Researcher: The target is restriction alleviation protein Lar from Mucilaginibacter.

Target sequence: MKGYVNIPGSIYCKLCKECGSRPVIARVADIGYVVKCSNSDDHYQTMPGLIDIEDWNRHNTITSASIDFNMPQRLAW

Starting minibinder: PSAVARRFLREIYQIYEEMKENPDAYLKLIKMLDRIIEEVDSDDEAFSLMIIAGMLYHKFRKERAAEEAAQ

Backbone model:
Amino acid sequence: MKGYVNIPGSIYCKLCKECGSRPVIARVADIGYVVKCSNSDDHYQTMPGLIDIEDWNRHNTITSASIDFNMPQRLAW
Amino acid sequence: PSAVARRFLREIYQIYEEMKENPDAYLKLIKMLDRIIEEVDSDDEAFSLMIIAGMLYHKFRKERAAEEAAQ
């Protein structure tokens, strides 16, 4: 079983707001998968289970007085 | 999509319908991600299937939460 799974470069993901690293997908043994910062385990991770890129994007969006610029992700279908 | 990817997509939707009667079917989706990673050769297709499974589960959870709040 792989420790980390790379997210394809064609898939839009916000970068980690703490360090600017692209997220990776990690398997948490017997629980499920998380989307986490590739650089540090101390930065935001989604709840273990199924993959939720939108939750990752939501928590890594800097929202002060600006509009959220989330783009729909297009998958290679 | 590849034939393998189409089969997994059908299975994902079947499990989504099963969850409406048995929420424990969620665990089947997690195990299916393990199979998708092993069996689907295209990283783009594998990732797409994993995202669709997550989107369907979260849709189910939102619908269930709305029903509980209405009670």

Modeller: All structures and outcomes here are computed predictions, and real binding may differ.

Researcher: Binder D44 hydrogen-bonds to target S10, and binder I51 touches target I51 and I53. Is D44->Y + I51->L stronger or weaker than the start, our first reference?

Modeller: Neither, it is predicted about on par, so the reference stays. Y44 trades the hydrogen bond for contact with target P8, while L51 keeps only target I53.

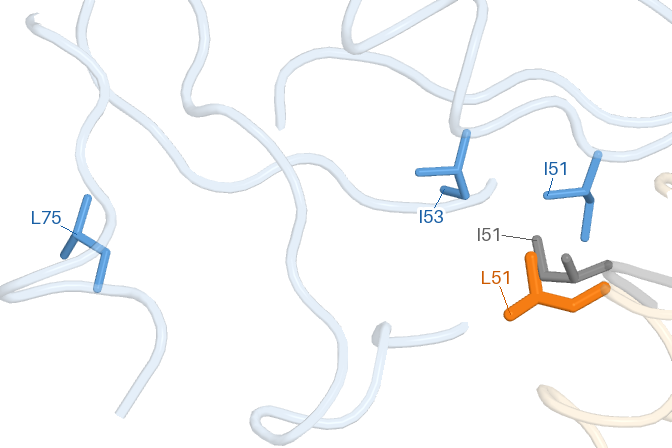
Binder edit I51->L, with the old side chain gray, the new one orange, and target I51, I53 and L75 blue. In every panel, a dashed line is a polar contact in that particular model; a bond that most other predictions lack is treated as absent in the text.

Researcher: Binder L29 rests against target L50, while S48 has no stable partner. Is L29->W + S48->F predicted to bind better?

Modeller: No, worse. Neither new ring can be placed reliably, so the contacts offer no explanation.

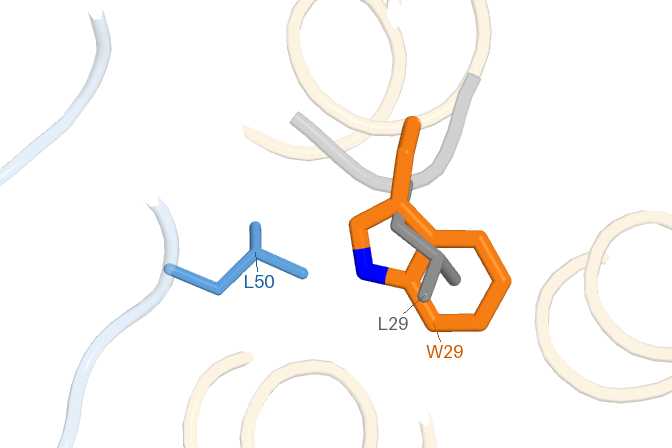
Edit L29->W beside target L50.

Researcher: In binder helix 3, I52 makes no lasting contact and H58 hydrogen-bonds to target D52. Could I52->L + H58->K cost some grip?

Modeller: No, the predicted grip tightens greatly, and this becomes the reference. K58 forms salt bridges with target D52 and E54, despite target R58 nearby, and binder I51 gains target I11. L52 remains unengaged, so charge pairing is the likelier cause, though the edits come together.

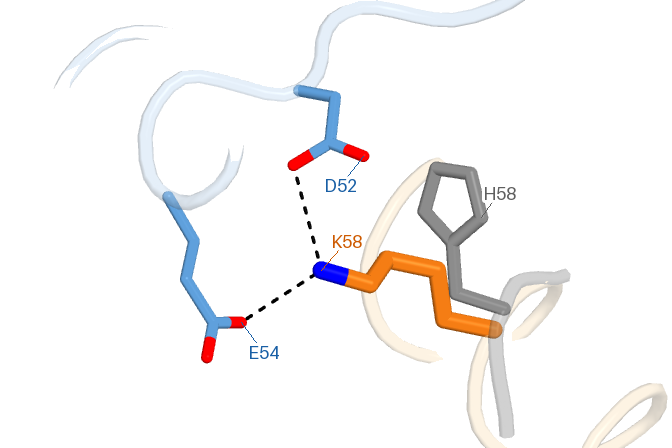
Edit H58->K with target D52 and E54.

Researcher: Is K58->T, replacing that bridging lysine, expected to keep, gain or lose binding?

Modeller: Likely to lose it. Threonine holds no target residue, presumably being too short, and lacks the charge to complement the acidic pair.

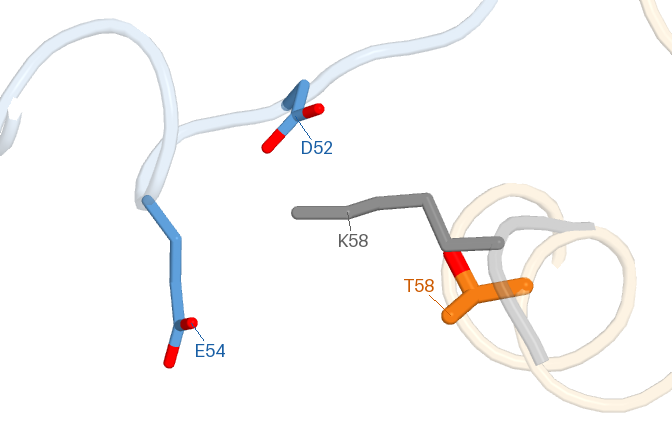
Edit K58->T with target D52 and E54.

Researcher: In binder helix 2, I30 lies against target G49 and L50. Is I30->L stronger or weaker?

Modeller: Weaker, in the prediction. Leucine touches the same residues, so any cause is subtler, perhaps its different branching.

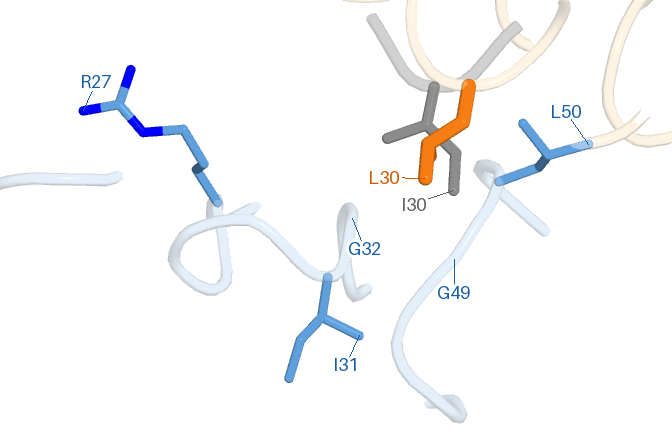
Edit I30->L near target G32, G49 and L50.

Researcher: Binder I37 contacts target Y33. Is I37->W predicted to be the better binder?

Modeller: No, worse. Tryptophan meets target V5 instead, and binder D44, F47 and I51 each lose a partner, though other contacts form. Its bulk may unsettle helix 3.

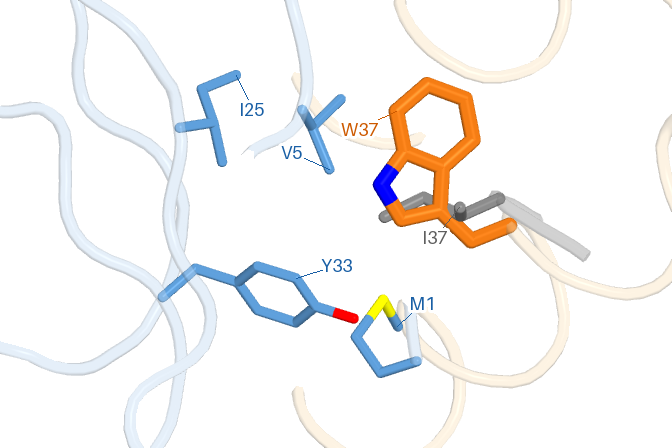
Edit I37->W among target V5, I25 and Y33.

Researcher: Binder L29 touches target L50, while D34 makes a salt bridge to target R27 and a hydrogen bond to target Y33. Could L29->V + D34->M loosen the grip?

Modeller: Yes, the modelled grip loosens sharply, and the binder shifts. V29 retains target L50. M34 lies against target R27, D30, G32 and Y33, but cannot replace aspartate's polar bonds, a plausible cost that this pair does not isolate.

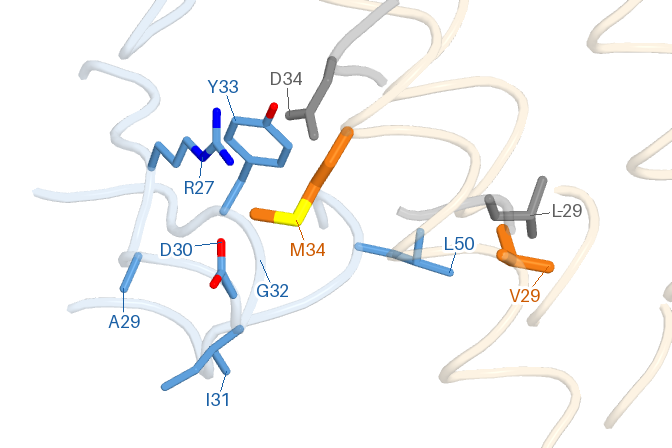
Edits L29->V + D34->M with target R27, Y33 and L50.

Researcher: Binder Y26 and L29 both meet target L50 in the starting design. Should Y26->R + L29->V keep, gain or lose binding?

Modeller: It is expected to lose a great deal. R26 leaves target L50 for a hydrogen bond to the target P48 backbone, while V29 stays in contact. Thinner hydrophobic cover of that leucine may matter, through either edit.

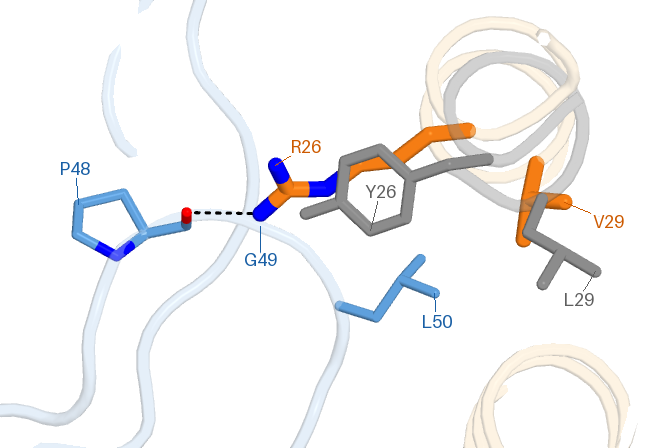
Edits Y26->R + L29->V beside target P48, G49 and L50.

Researcher: Back at binder I30, against target G49 and L50, is I30->V stronger or weaker?

Modeller: Neither, it is predicted comparable and is not carried forward. Valine keeps only target L50. Like isoleucine, and unlike leucine, it branches at the beta carbon, which may suit this spot.

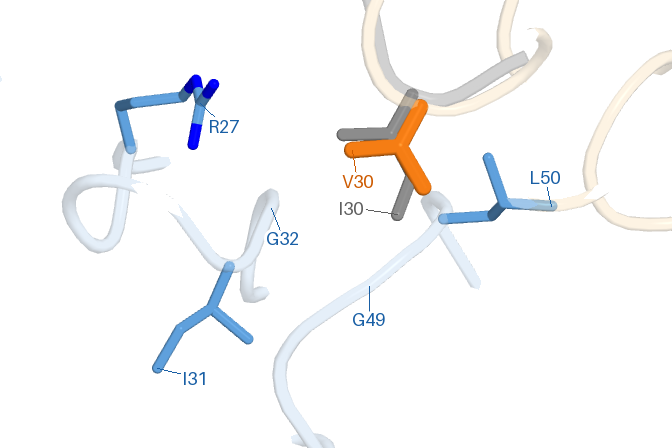
Edit I30->V near target G32, G49 and L50.

Researcher: Binder D44 bonds to target S10, and K58 pairs with target D52 and E54. Is D44->S + K58->Y predicted to bind better?

Modeller: No, worse. S44 disengages. Y58 touches target L50 and D52 and hydrogen-bonds to the former's backbone, which probably cannot repay the lost salt bridges, consistent with the threonine variant.

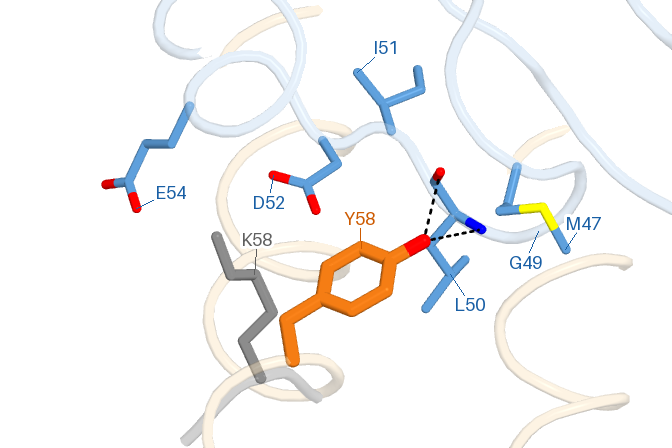
Edit K58->Y with target L50, D52 and E54.

Researcher: Could D44->N alone, at that hydrogen bond to target S10, cost some grip?

Modeller: No, the predicted grip stays about as before, and the reference is unchanged. Asparagine preserves the bond, suggesting that charge is dispensable here.

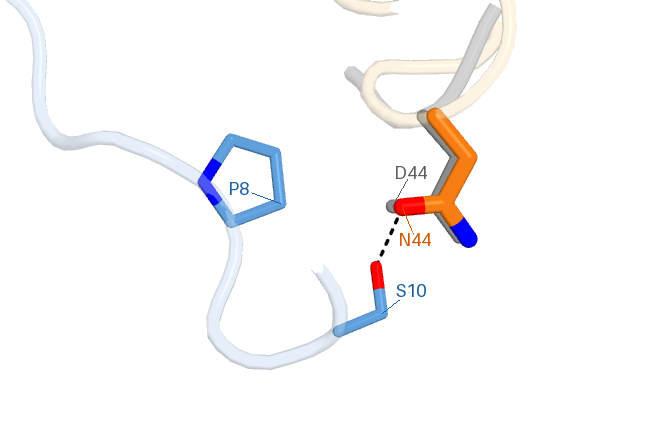
Edit D44->N beside target P8 and S10.

Researcher: Binder L33 sits among target Y33, L50 and I51, and D44 bonds to target S10. Is L33->F + D44->A expected to keep, gain or lose binding?

Modeller: Likely to lose heavily. F33 has the same neighbours, while A44 gives up the bond and only grazes target P8. Since an earlier variant tolerates losing that bond, crowding by phenylalanine is plausible, though unproven.

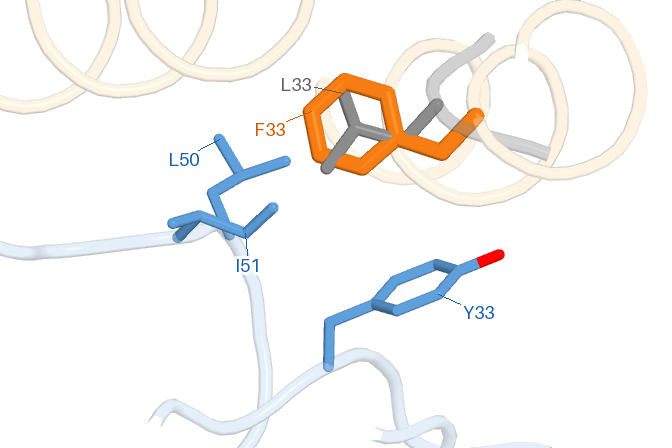
Edit L33->F among target Y33, L50 and I51.

Researcher: Binder D34 holds target R27 and Y33. Is D34->W stronger or weaker?

Modeller: Far weaker, as modelled. Tryptophan touches target R27, D30 and Y33 and still hydrogen-bonds to that tyrosine, but the salt bridge is gone. As with methionine, added surface seems a poor substitute for charge.

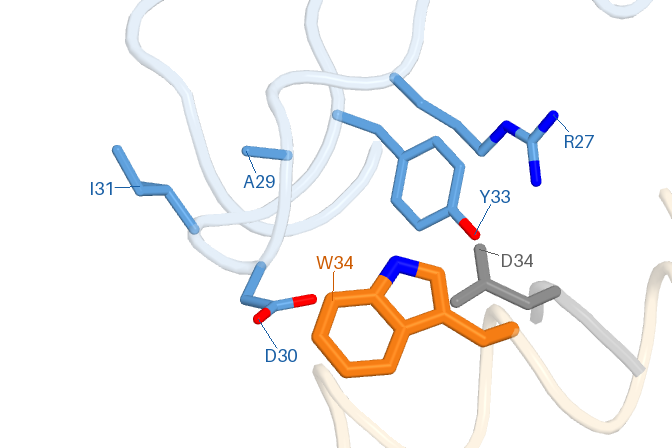
Edit D34->W with target R27, D30 and Y33.

Researcher: Binder L33 contacts target Y33, L50 and I51, the last shared with binder M50. Is L33->V + M50->Y predicted to be better?

Modeller: No, worse. Y50 keeps its partner, but V33 no longer reaches target L50, and binder I51 loses target I11 and I53. Either edit could be disturbing the hydrophobic fit.

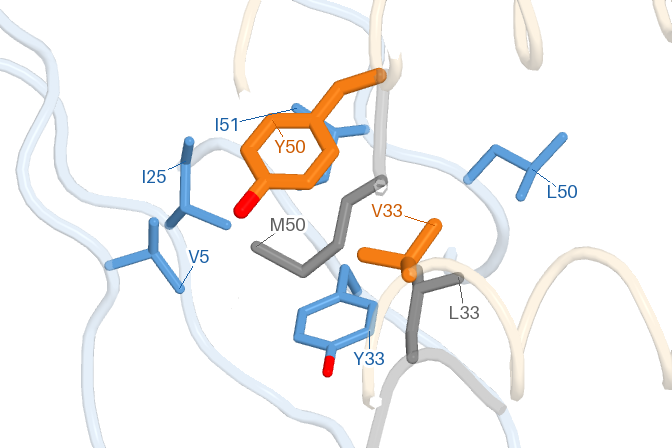
Edits L33->V + M50->Y near target Y33, L50 and I51.

Researcher: In binder helix 3, F47 covers target V5, I7, P8, I11 and I25. Could F47->V cost some grip?

Modeller: No, the predicted grip tightens, making this the reference. Valine keeps target P8, I11 and I25. Binder M50 gains target Y33, while binder L33 loses target I51. The contacts do not clearly explain the gain; perhaps a smaller side chain lets the helix seat more comfortably.

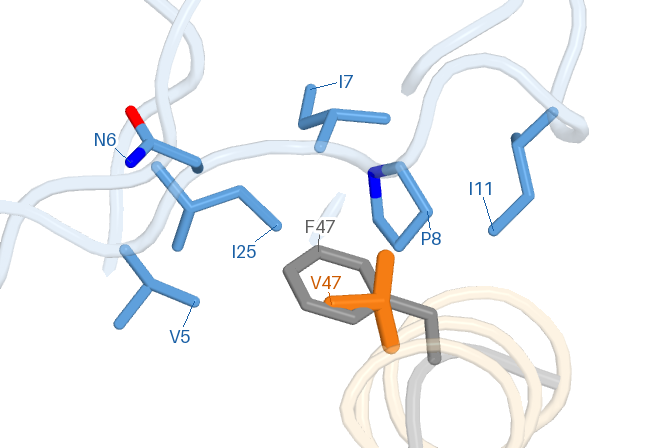
Edit F47->V among target V5, I7, P8, I11 and I25.

Researcher: Binder S48 skims target I11, and binder I51 rests on target I11 and I53. Should S48->W + I51->L keep, gain or lose binding?

Modeller: A loss is expected. W48 still only brushes target I11, and L51 keeps both partners while adding target I51, so the contacts leave this unexplained.

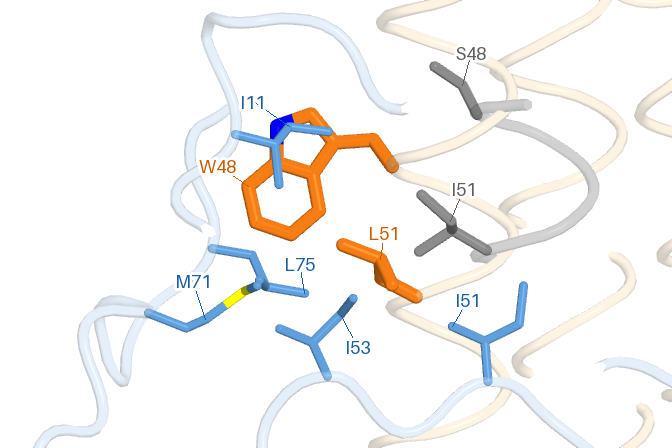
Edits S48->W + I51->L with target I11, I51 and I53.

Researcher: Binder L33 now touches target Y33 and L50, while D44 touches target P8 and bonds to target S10. Is L33->Q + D44->E stronger or weaker?

Modeller: Predicted stronger, and both edits enter the reference. Q33 keeps leucine's contacts and hydrogen-bonds to the backbone of target G49 and I51, while E44 retains the bond to target S10. The amide probably helps by satisfying the loop's polar backbone groups, although neither edit appears alone.

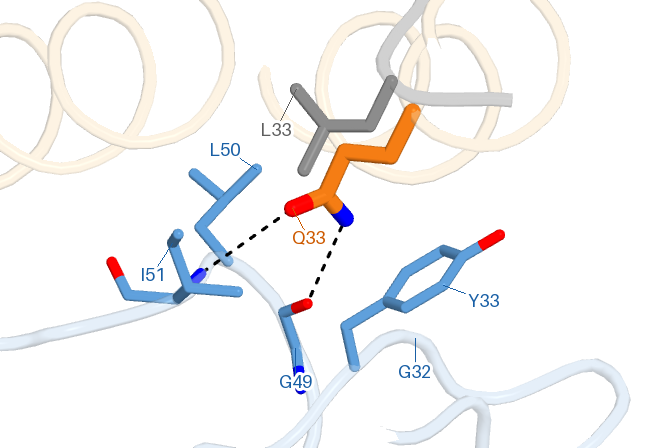
Edit L33->Q with target Y33, G49, L50 and I51.

Researcher: Binder Q33 makes those backbone bonds, and D43 just grazes target P8. Is Q33->V + D43->Y predicted to bind better?

Modeller: No, worse. V33 retains only target Y33, and Y43 merely brushes target V5, N6 and P8. Valine's side chain cannot hydrogen-bond, a likely cause, though the tyrosine may contribute.

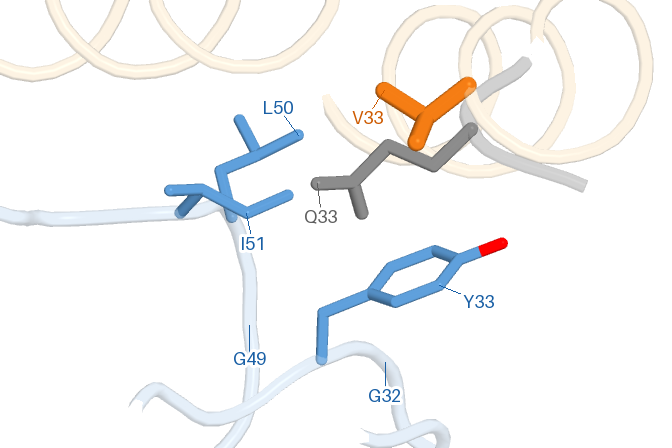
Edit Q33->V with target Y33, G49, L50 and I51.

Researcher: Which design is best overall?

Modeller: The one carrying L33->Q + D44->E + F47->V + I52->L + H58->K. It is predicted to bind far better than the start, with a confidently modelled interface.

Final sequence: PSAVARRFLREIYQIYEEMKENPDAYLKLIKMQDRIIEEVDSDEEAVSLMILAGMLYKKFRKERAAEEAAQ

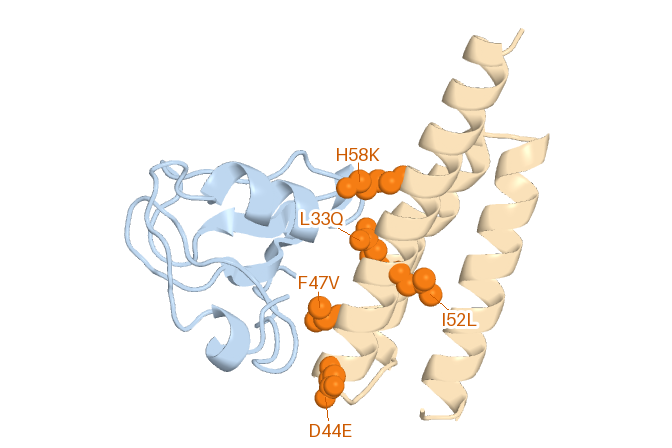
The final complex, with the target pale blue, the binder pale orange and side chains that differ from the start as orange spheres.

Researcher: What does this target want from a binder?

Modeller: The predictions favor two charged anchors: aspartate at binder 34 for target R27, and lysine at binder 58 for target D52 and E54. They also appear to favor glutamine at binder 33, bonding to the target's loop backbone. Binder 44 is more permissive, with aspartate, asparagine and glutamate all reaching target S10.

The favored hydrophobic contacts are mostly modest in size: isoleucine or valine at binder 30, and valine over phenylalanine at binder 47. Binder L29 and Y57 cover target L50, while binder I37, M50 and I51 meet the patch around target Y33, I51 and I53. The predictions argue against removing either anchor's charge, or placing leucine at binder 30 or tryptophan at 37. With less certainty, because those edits come in pairs, they also disfavor valine or large aromatic rings at binder 29 and 33.